# Designing a nanobody against a bacterial four helix bundle protein

The target is a bacterial four helix bundle protein.

Target sequence: MDKPHKKLDVWKLSMELSRRIYHLTAGNPGEGKFGLVPQMRRAAVSVPSNLAKGAARSSDNEFRNFLSIARSSLSELDTQLDLSQQLGFITVESRSEVDGLLTRVDKMLYALYQLKKGIVPSK

Starting nanobody, numbered sequentially like the target: QVQLQESGGGLVQAGGSLRLSCAASGSVSSIQFFDWDRQAPGKQRELVATIDERGLTLYADSVKGRFTISRDNAKNTVYLQMNSLKPEDTAVYYCNADIPISFRGTLDYWGQGTQVTVSS

A model of the two together, with the target as the first chain:
Amino acid sequence: MDKPHKKLDVWKLSMELSRRIYHLTAGNPGEGKFGLVPQMRRAAVSVPSNLAKGAARSSDNEFRNFLSIARSSLSELDTQLDLSQQLGFITVESRSEVDGLLTRVDKMLYALYQLKKGIVPSK
Amino acid sequence: QVQLQESGGGLVQAGGSLRLSCAASGSVSSIQFFDWDRQAPGKQRELVATIDERGLTLYADSVKGRFTISRDNAKNTVYLQMNSLKPEDTAVYYCNADIPISFRGTLDYWGQGTQVTVSS
Repeated sequence: MDKPHKKLDVWKLSMELSRRIYHLTAGNPGEGKFGLVPQMRRAAVSVPSNLAKGAARSSDNEFRNFLSIARSSLSELDTQLDLSQQLGFITVESRSEVDGLLTRVDKMLYALYQLKKGIVPSK
Repeated sequence: QVQLQESGGGLVQAGGSLRLSCAASGSVSSIQFFDWDRQAPGKQRELVATIDERGLTLYADSVKGRFTISRDNAKNTVYLQMNSLKPEDTAVYYCNADIPISFRGTLDYWGQGTQVTVSS
């Protein structure tokens, strides 16, 4: 079956972000294990998952809805990264390693949303 | 603080090619994203292509396969190679440069635009 989301650079980039969040959270002691770490991992994985769901839809309007959900998951992840840093679970240096990737994914999701927004019913 | 200057626009026959350039000058330290947008008469400005500092690109479906965005980081310059031009591509083309300062906090800089006219 043709998988159109796998041709998207933003999907590939969001998969890399997910991998980096798993790596970033892998060394955390038990306190983070039951609280913030699973939430961060779920938020990260939600991004490529919603890209895949959206790309499987037949309409651009439906695709945009899933892009909006993916962007919301990025906002959640950013908040959780801020909190993790404030609580000392990750360092400023470790956080900065994913900041560029987080920003890049968000810019690409927004760009893709904009590229699908202006669909005029052409006749 | 940062100034963008587009060049390379003009009049071209359908099927022709143009190459747009946009040079960033001033207090440039790190431009993470360049965009090309366009605005046709009576229409809203639309994103055409974007490129990040590593060369990852995204294109509007209407230009995919015909337009190529590229950048020269040493010159802080972005390019748009436009091939197989159609009358529908007629618009003012704007470049944008983003410098992120936080998640979703950016300093945006826009050029004044360059006119592209494609005659049939």

Every structure and effect on binding described here comes from computation, not from experiment.

## 1. Leu56 to Met

The nanobody's Leu56, in CDR2, rests against target Leu13. Does the Met mutant bind more tightly than the starting design, our first baseline?

Prediction: No, about as tightly. Methionine reaches target Asp9 and Met108 as well as Leu13, but the added contact brings no clear benefit, and leucine stays.

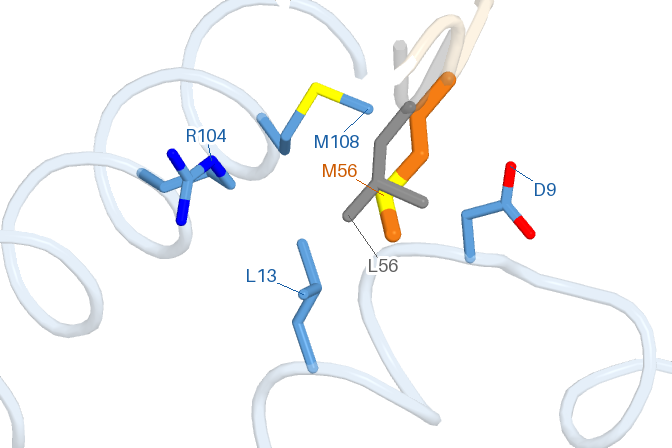
Leu56 to Met near target Asp9, Leu13 and Met108, with the old side chain gray, the new one orange and target residues blue. Here and below, any dashes link polar atoms that lie close in one sampled model; the description keeps to bonds found in a majority of the models.

## 2. Asp52 to Glu, Leu58 to Trp, Phe103 to Thr

In CDR2, Asp52 forms a salt bridge with target Arg104, and Leu58 touches target Met108, Ala111, Leu112 and Leu115. CDR3's Phe103 nestles among target Leu74, Ser75, Asp78, Leu102 and Asp106. Do these substitutions sacrifice binding strength?

Prediction: Yes, strength is sacrificed, and no reliable pose emerges. Tryptophan may crowd its patch and threonine underfill its own, but their effects cannot be separated.

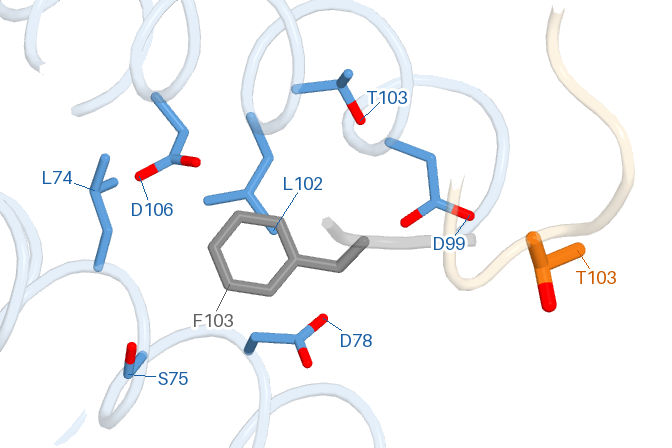
Phe103 to Thr, overlaid on the baseline pose near target Leu74, Ser75, Asp78, Leu102 and Asp106.

## 3. Asp35 to Thr, Thr50 to Gln, Asp52 to Gln

CDR1's Asp35 pairs with target Lys107, and Asp52 with target Arg104. Thr50, in CDR2, grazes target Lys107, Met108 and Ala111. Does this mutant bind less well than the baseline?

Prediction: Yes, less well, with its placement uncertain. Removing two acids that face positive charges is a plausible cause.

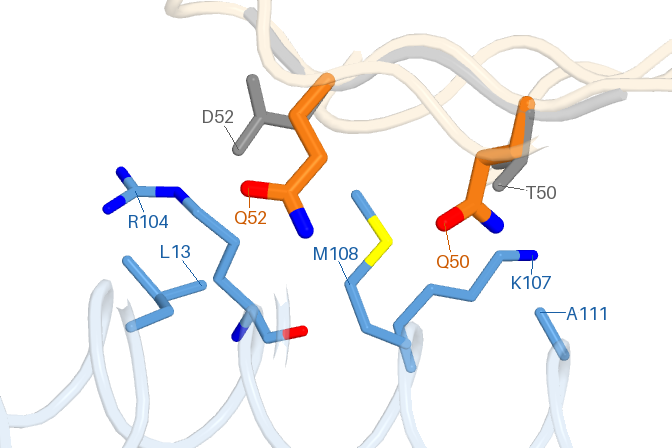
Thr50 to Gln and Asp52 to Gln, overlaid on the baseline pose near target Arg104, Lys107 and Met108.

## 4. Asp52 to Glu

Here only the acid bridging to target Arg104 changes. Does lengthening it weaken or strengthen binding?

Prediction: It weakens binding, leaving no dependable pose. The charge is unchanged, so the extra methylene probably spoils the fit.

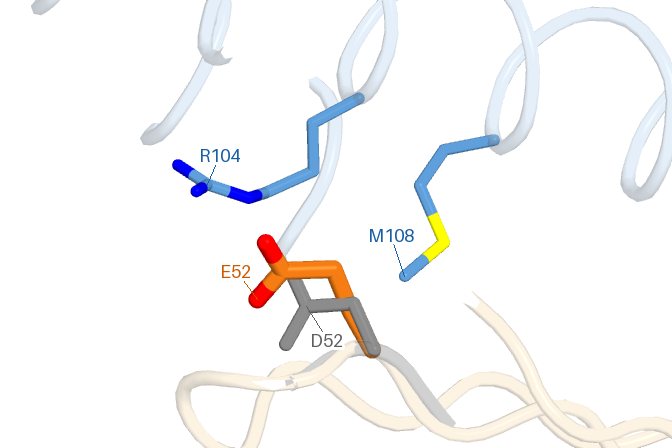
Asp52 to Glu, overlaid on the baseline pose beside target Arg104 and Met108.

## 5. Asp52 to Thr

The same partner of target Arg104 becomes short and uncharged. Does that help, hurt or make no difference?

Prediction: It hurts, and the pose is again unresolved. Threonine cannot form a salt bridge; alongside the glutamate result, this suggests that both charge and length matter.

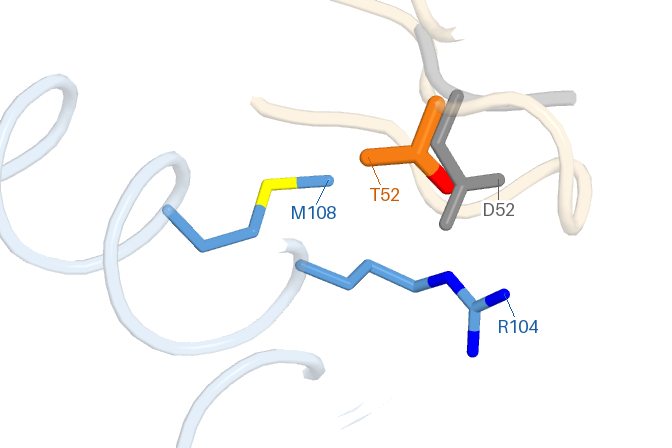
Asp52 to Thr, overlaid on the baseline pose beside target Arg104 and Met108.

## 6. Arg54 to Gln

CDR2's Arg54 lies against target Arg104, positive charge beside positive charge. Does the Gln mutant bind more tightly than the baseline?

Prediction: No, less tightly, and without a trustworthy pose. Removing the like charge is apparently not enough, and the contacts leave the loss unexplained.

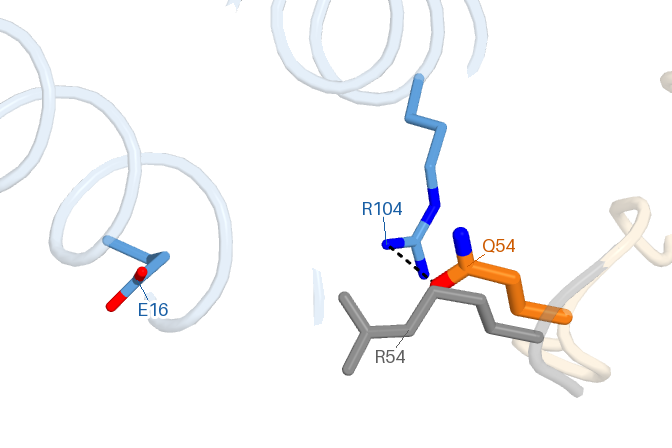
Arg54 to Gln near target Glu16 and Arg104.

## 7. Gly105 to Asn

Gly105, in CDR3, makes no lasting contact with the target. Does asparagine here sacrifice binding strength?

Prediction: No, strength improves, and this becomes the baseline. Asn105 makes no lasting contact either, though the nanobody's Arg54 gains a salt bridge with target Glu16. The benefit may be indirect, perhaps from restraining a flexible loop.

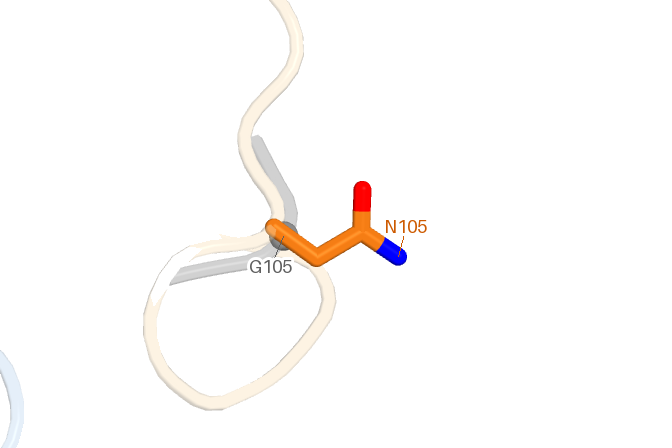
Gly105 to Asn, with no target residue close enough to draw.

## 8. Phe33 to Ile, Glu53 to Tyr, Tyr59 to Asn

CDR1's Phe33 lies against target Arg104, Lys107 and Met108. In CDR2, Glu53 bridges to target Arg104, while Tyr59 brushes target Leu115. Does this mutant bind less well than the baseline?

Prediction: Yes, far less well, with no reliable pose. Losing the central ring at position 33 could be responsible, but no substitution is isolated here.

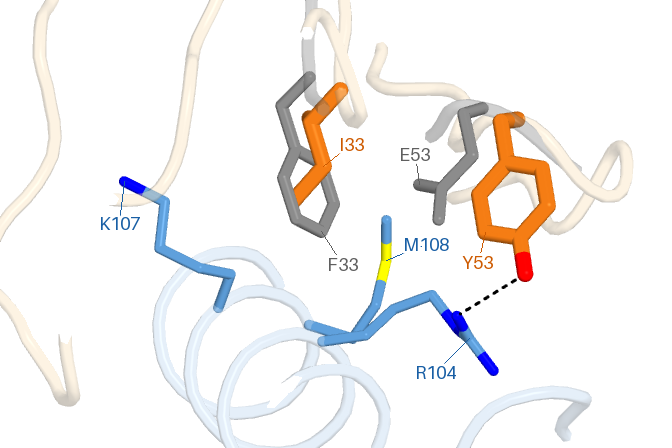
Phe33 to Ile and Glu53 to Tyr near target Arg104, Lys107 and Met108.

## 9. Glu53 to Ser

Glu53 makes a salt bridge with target Arg104. Does serine weaken or strengthen binding?

Prediction: Neither; binding holds steady. Serine hydrogen-bonds to that arginine, while Phe33 loses touch with target Met108. This salt bridge seems dispensable, but the baseline keeps Glu53.

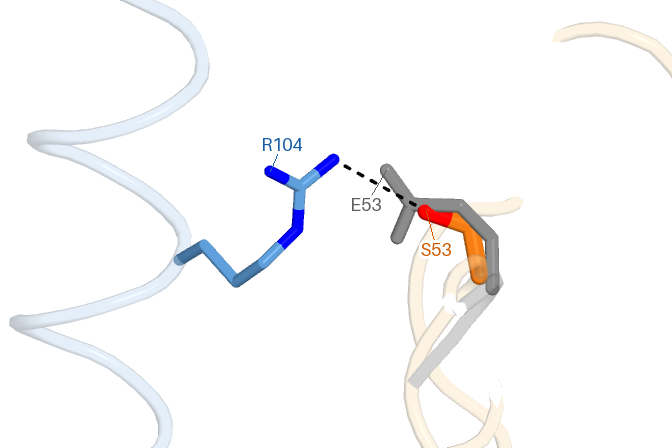
Glu53 to Ser beside target Arg104.

## 10. Ser30 to Gly, Gln32 to Ala, Arg54 to Glu

In CDR1, Ser30 has no steady contact and Gln32 skims target Gly100, Thr103 and Arg104. Arg54 bridges to target Glu16 and presses against target Arg104. Is this combination helpful, harmful or neutral?

Prediction: Helpful, and all three carry forward. Glu54 gives up the Glu16 bridge but still touches target Arg104, now with opposite charge. Gly30 and Ala32 make no steady contact, and Leu56 trades target Leu13 for Met108. The charge reversal may contribute, though it is not tested alone.

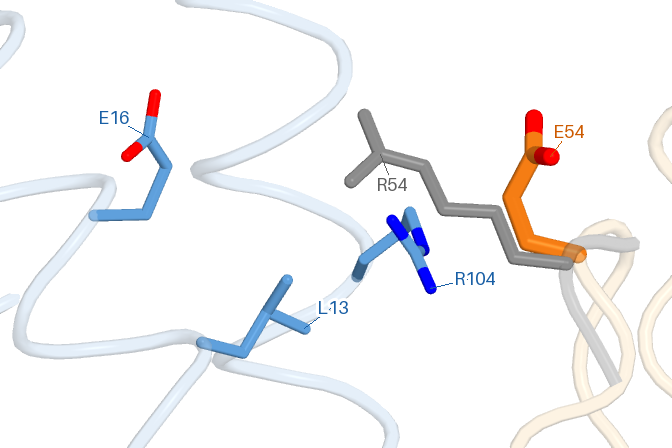
Arg54 to Glu near target Leu13, Glu16 and Arg104.

## 11. Leu56 to Met

Leu56 now touches target Asp9 and Met108. In this setting, does the Met mutant bind more tightly than the baseline?

Prediction: No, about as tightly. Methionine adds target Leu13, and Asp52 picks up target Met108. Either hydrophobic side chain seems adequate, so leucine remains.

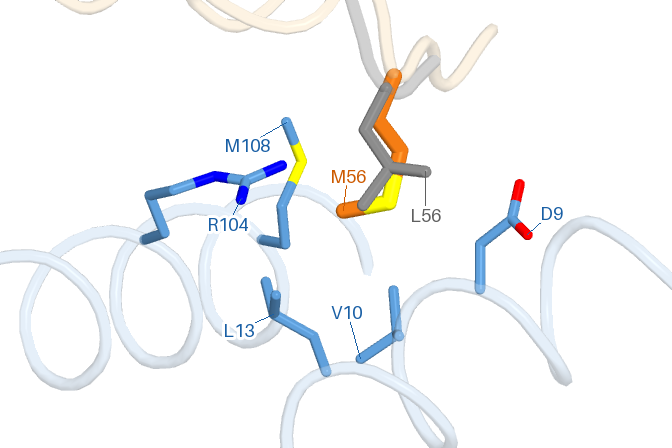
Leu56 to Met near target Asp9, Leu13 and Met108.

## 12. Glu53 to Ser, Glu54 to Leu, Gly55 to Asp

Both CDR2 glutamates lean on target Arg104, while Gly55 has no steady contact. Do these substitutions sacrifice binding strength?

Prediction: No, strength is preserved, and the baseline stands. Leu54 still packs against the arginine, Ser53 only grazes it, and Asp55 makes no lasting contact. Position 54 apparently need not be acidic, although Asp55 may compensate.

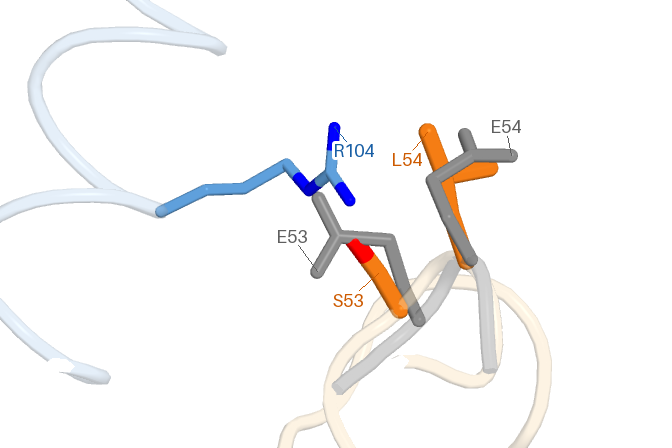
Glu53 to Ser and Glu54 to Leu beside target Arg104.

## 13. Phe33 to Leu

Phe33 packs against target Arg104 and Lys107. Does the Leu mutant bind less well than the baseline?

Prediction: Yes, far less well. Leucine merely brushes target Met108. Despite new contacts elsewhere, Pro100 loses target Thr103, and Phe103 loses target Leu74 and Ser75. The flat ring probably suits the long basic side chains and helps position CDR3.

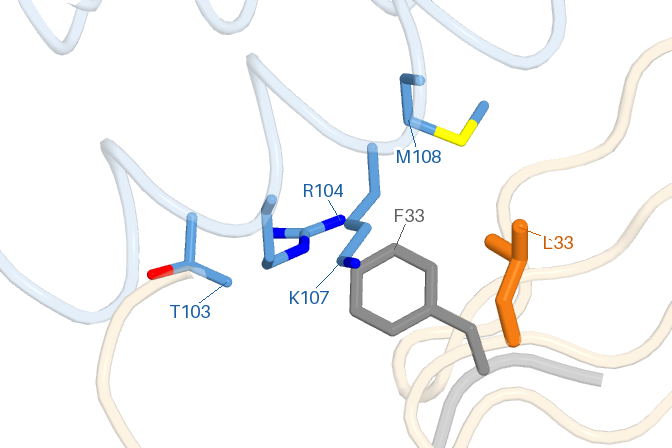
Phe33 to Leu near target Arg104, Lys107 and Met108.

## 14. Phe33 to Gln

The same ring, lying against target Arg104 and Lys107, becomes a polar amide. Does this weaken or strengthen binding?

Prediction: It weakens binding. Glutamine retains only Lys107, the pose shifts, and the same CDR3 contacts disappear. The nanobody's own Arg104 also approaches the like charge of target Arg95. Neither a greasy nor a polar replacement seems to match the ring.

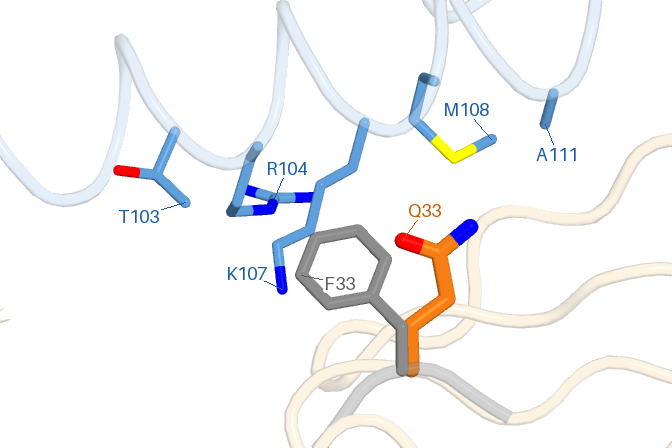
Phe33 to Gln near target Arg104 and Lys107.

## 15. Phe33 to Glu, Pro100 to Thr, Arg104 to Asn

Phe33 contacts target Arg104 and Lys107, and CDR3's Pro100 touches target Thr103. The nanobody's Arg104, also in CDR3, bridges to target Asp106 and hydrogen-bonds to target Ser75 and the backbone of target Arg71. Does this trio help, hurt or leave binding unchanged?

Prediction: It hurts greatly, and no convincing pose is found. Losing Phe33 might suffice, so the cost of the CDR3 substitutions is unknown.

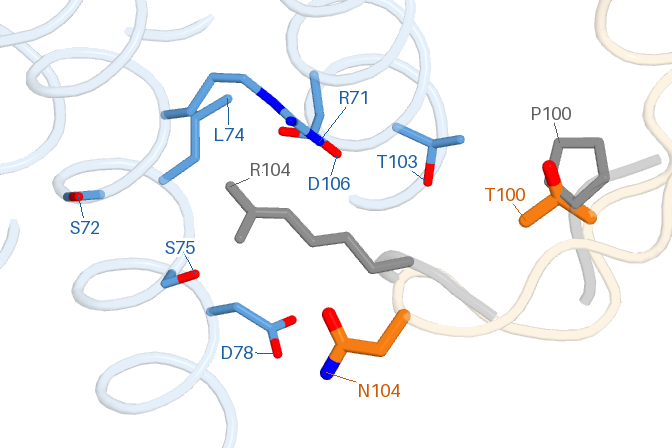
Arg104 to Asn and Pro100 to Thr, overlaid on the baseline pose near target Arg71, Ser75, Thr103 and Asp106.

## 16. Asp98 to Gln

CDR3's Asp98 shares target Lys107 with Asp35, each forming a salt bridge. Does the Gln mutant bind more tightly than the baseline?

Prediction: Yes, more tightly, and it is kept. Glutamine hydrogen-bonds to the lysine, framework Leu47 gains target Gln114, and Asp52 gains target Met108. One acid may satisfy Lys107, making a neutral second partner cheaper to bury.

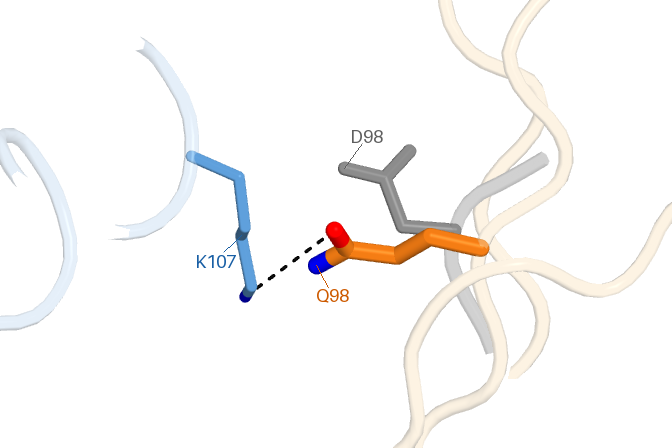
Asp98 to Gln beside target Lys107.

## What does this target want from a binder?

The best design carries Gly30, Ala32, Glu54, Gln98 and Asn105. It is predicted to bind far better than the start, with a confidently modelled interface.

Final nanobody: QVQLQESGGGLVQAGGSLRLSCAASGSVSGIAFFDWDRQAPGKQRELVATIDEEGLTLYADSVKGRFTISRDNAKNTVYLQMNSLKPEDTAVYYCNAQIPISFRNTLDYWGQGTQVTVSS

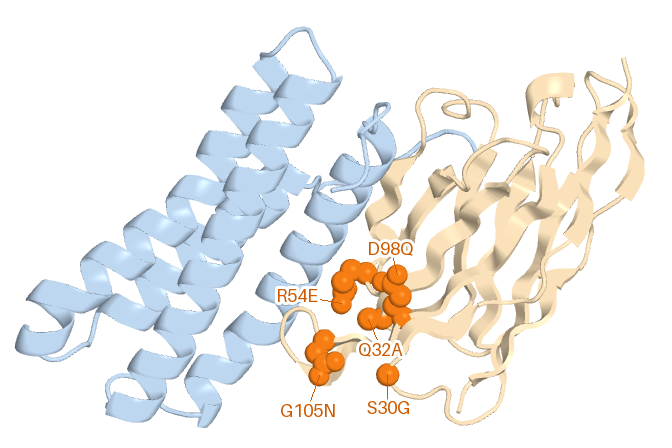
The final complex, with the target pale blue, the nanobody pale orange and side chains that differ from the start as orange spheres.

The predictions favor a binder built around target Arg104 and Lys107: an aromatic Phe33 against both, a short acidic Asp52 for the arginine, and Asp35 with neutral Gln98 for the lysine. They also favor Asn105 over glycine, though it makes no steady contact.

Other contacts persist in the models without being tested singly. Hydrophobic Leu47 and Leu58 cover the patch around target Ala111, and Asp61 pairs with target Lys116. In CDR3, Pro100 meets target Thr103, bulky Phe103 sits by target Leu74 and Leu102, and the nanobody's Arg104 bridges to target Asp106.

Positions 53 and 56 look more forgiving, and position 54 accepts glutamate or leucine in the combinations tried. The predictions argue against replacing Phe33, lengthening or neutralizing Asp52, and changing Arg54 to Gln on its own.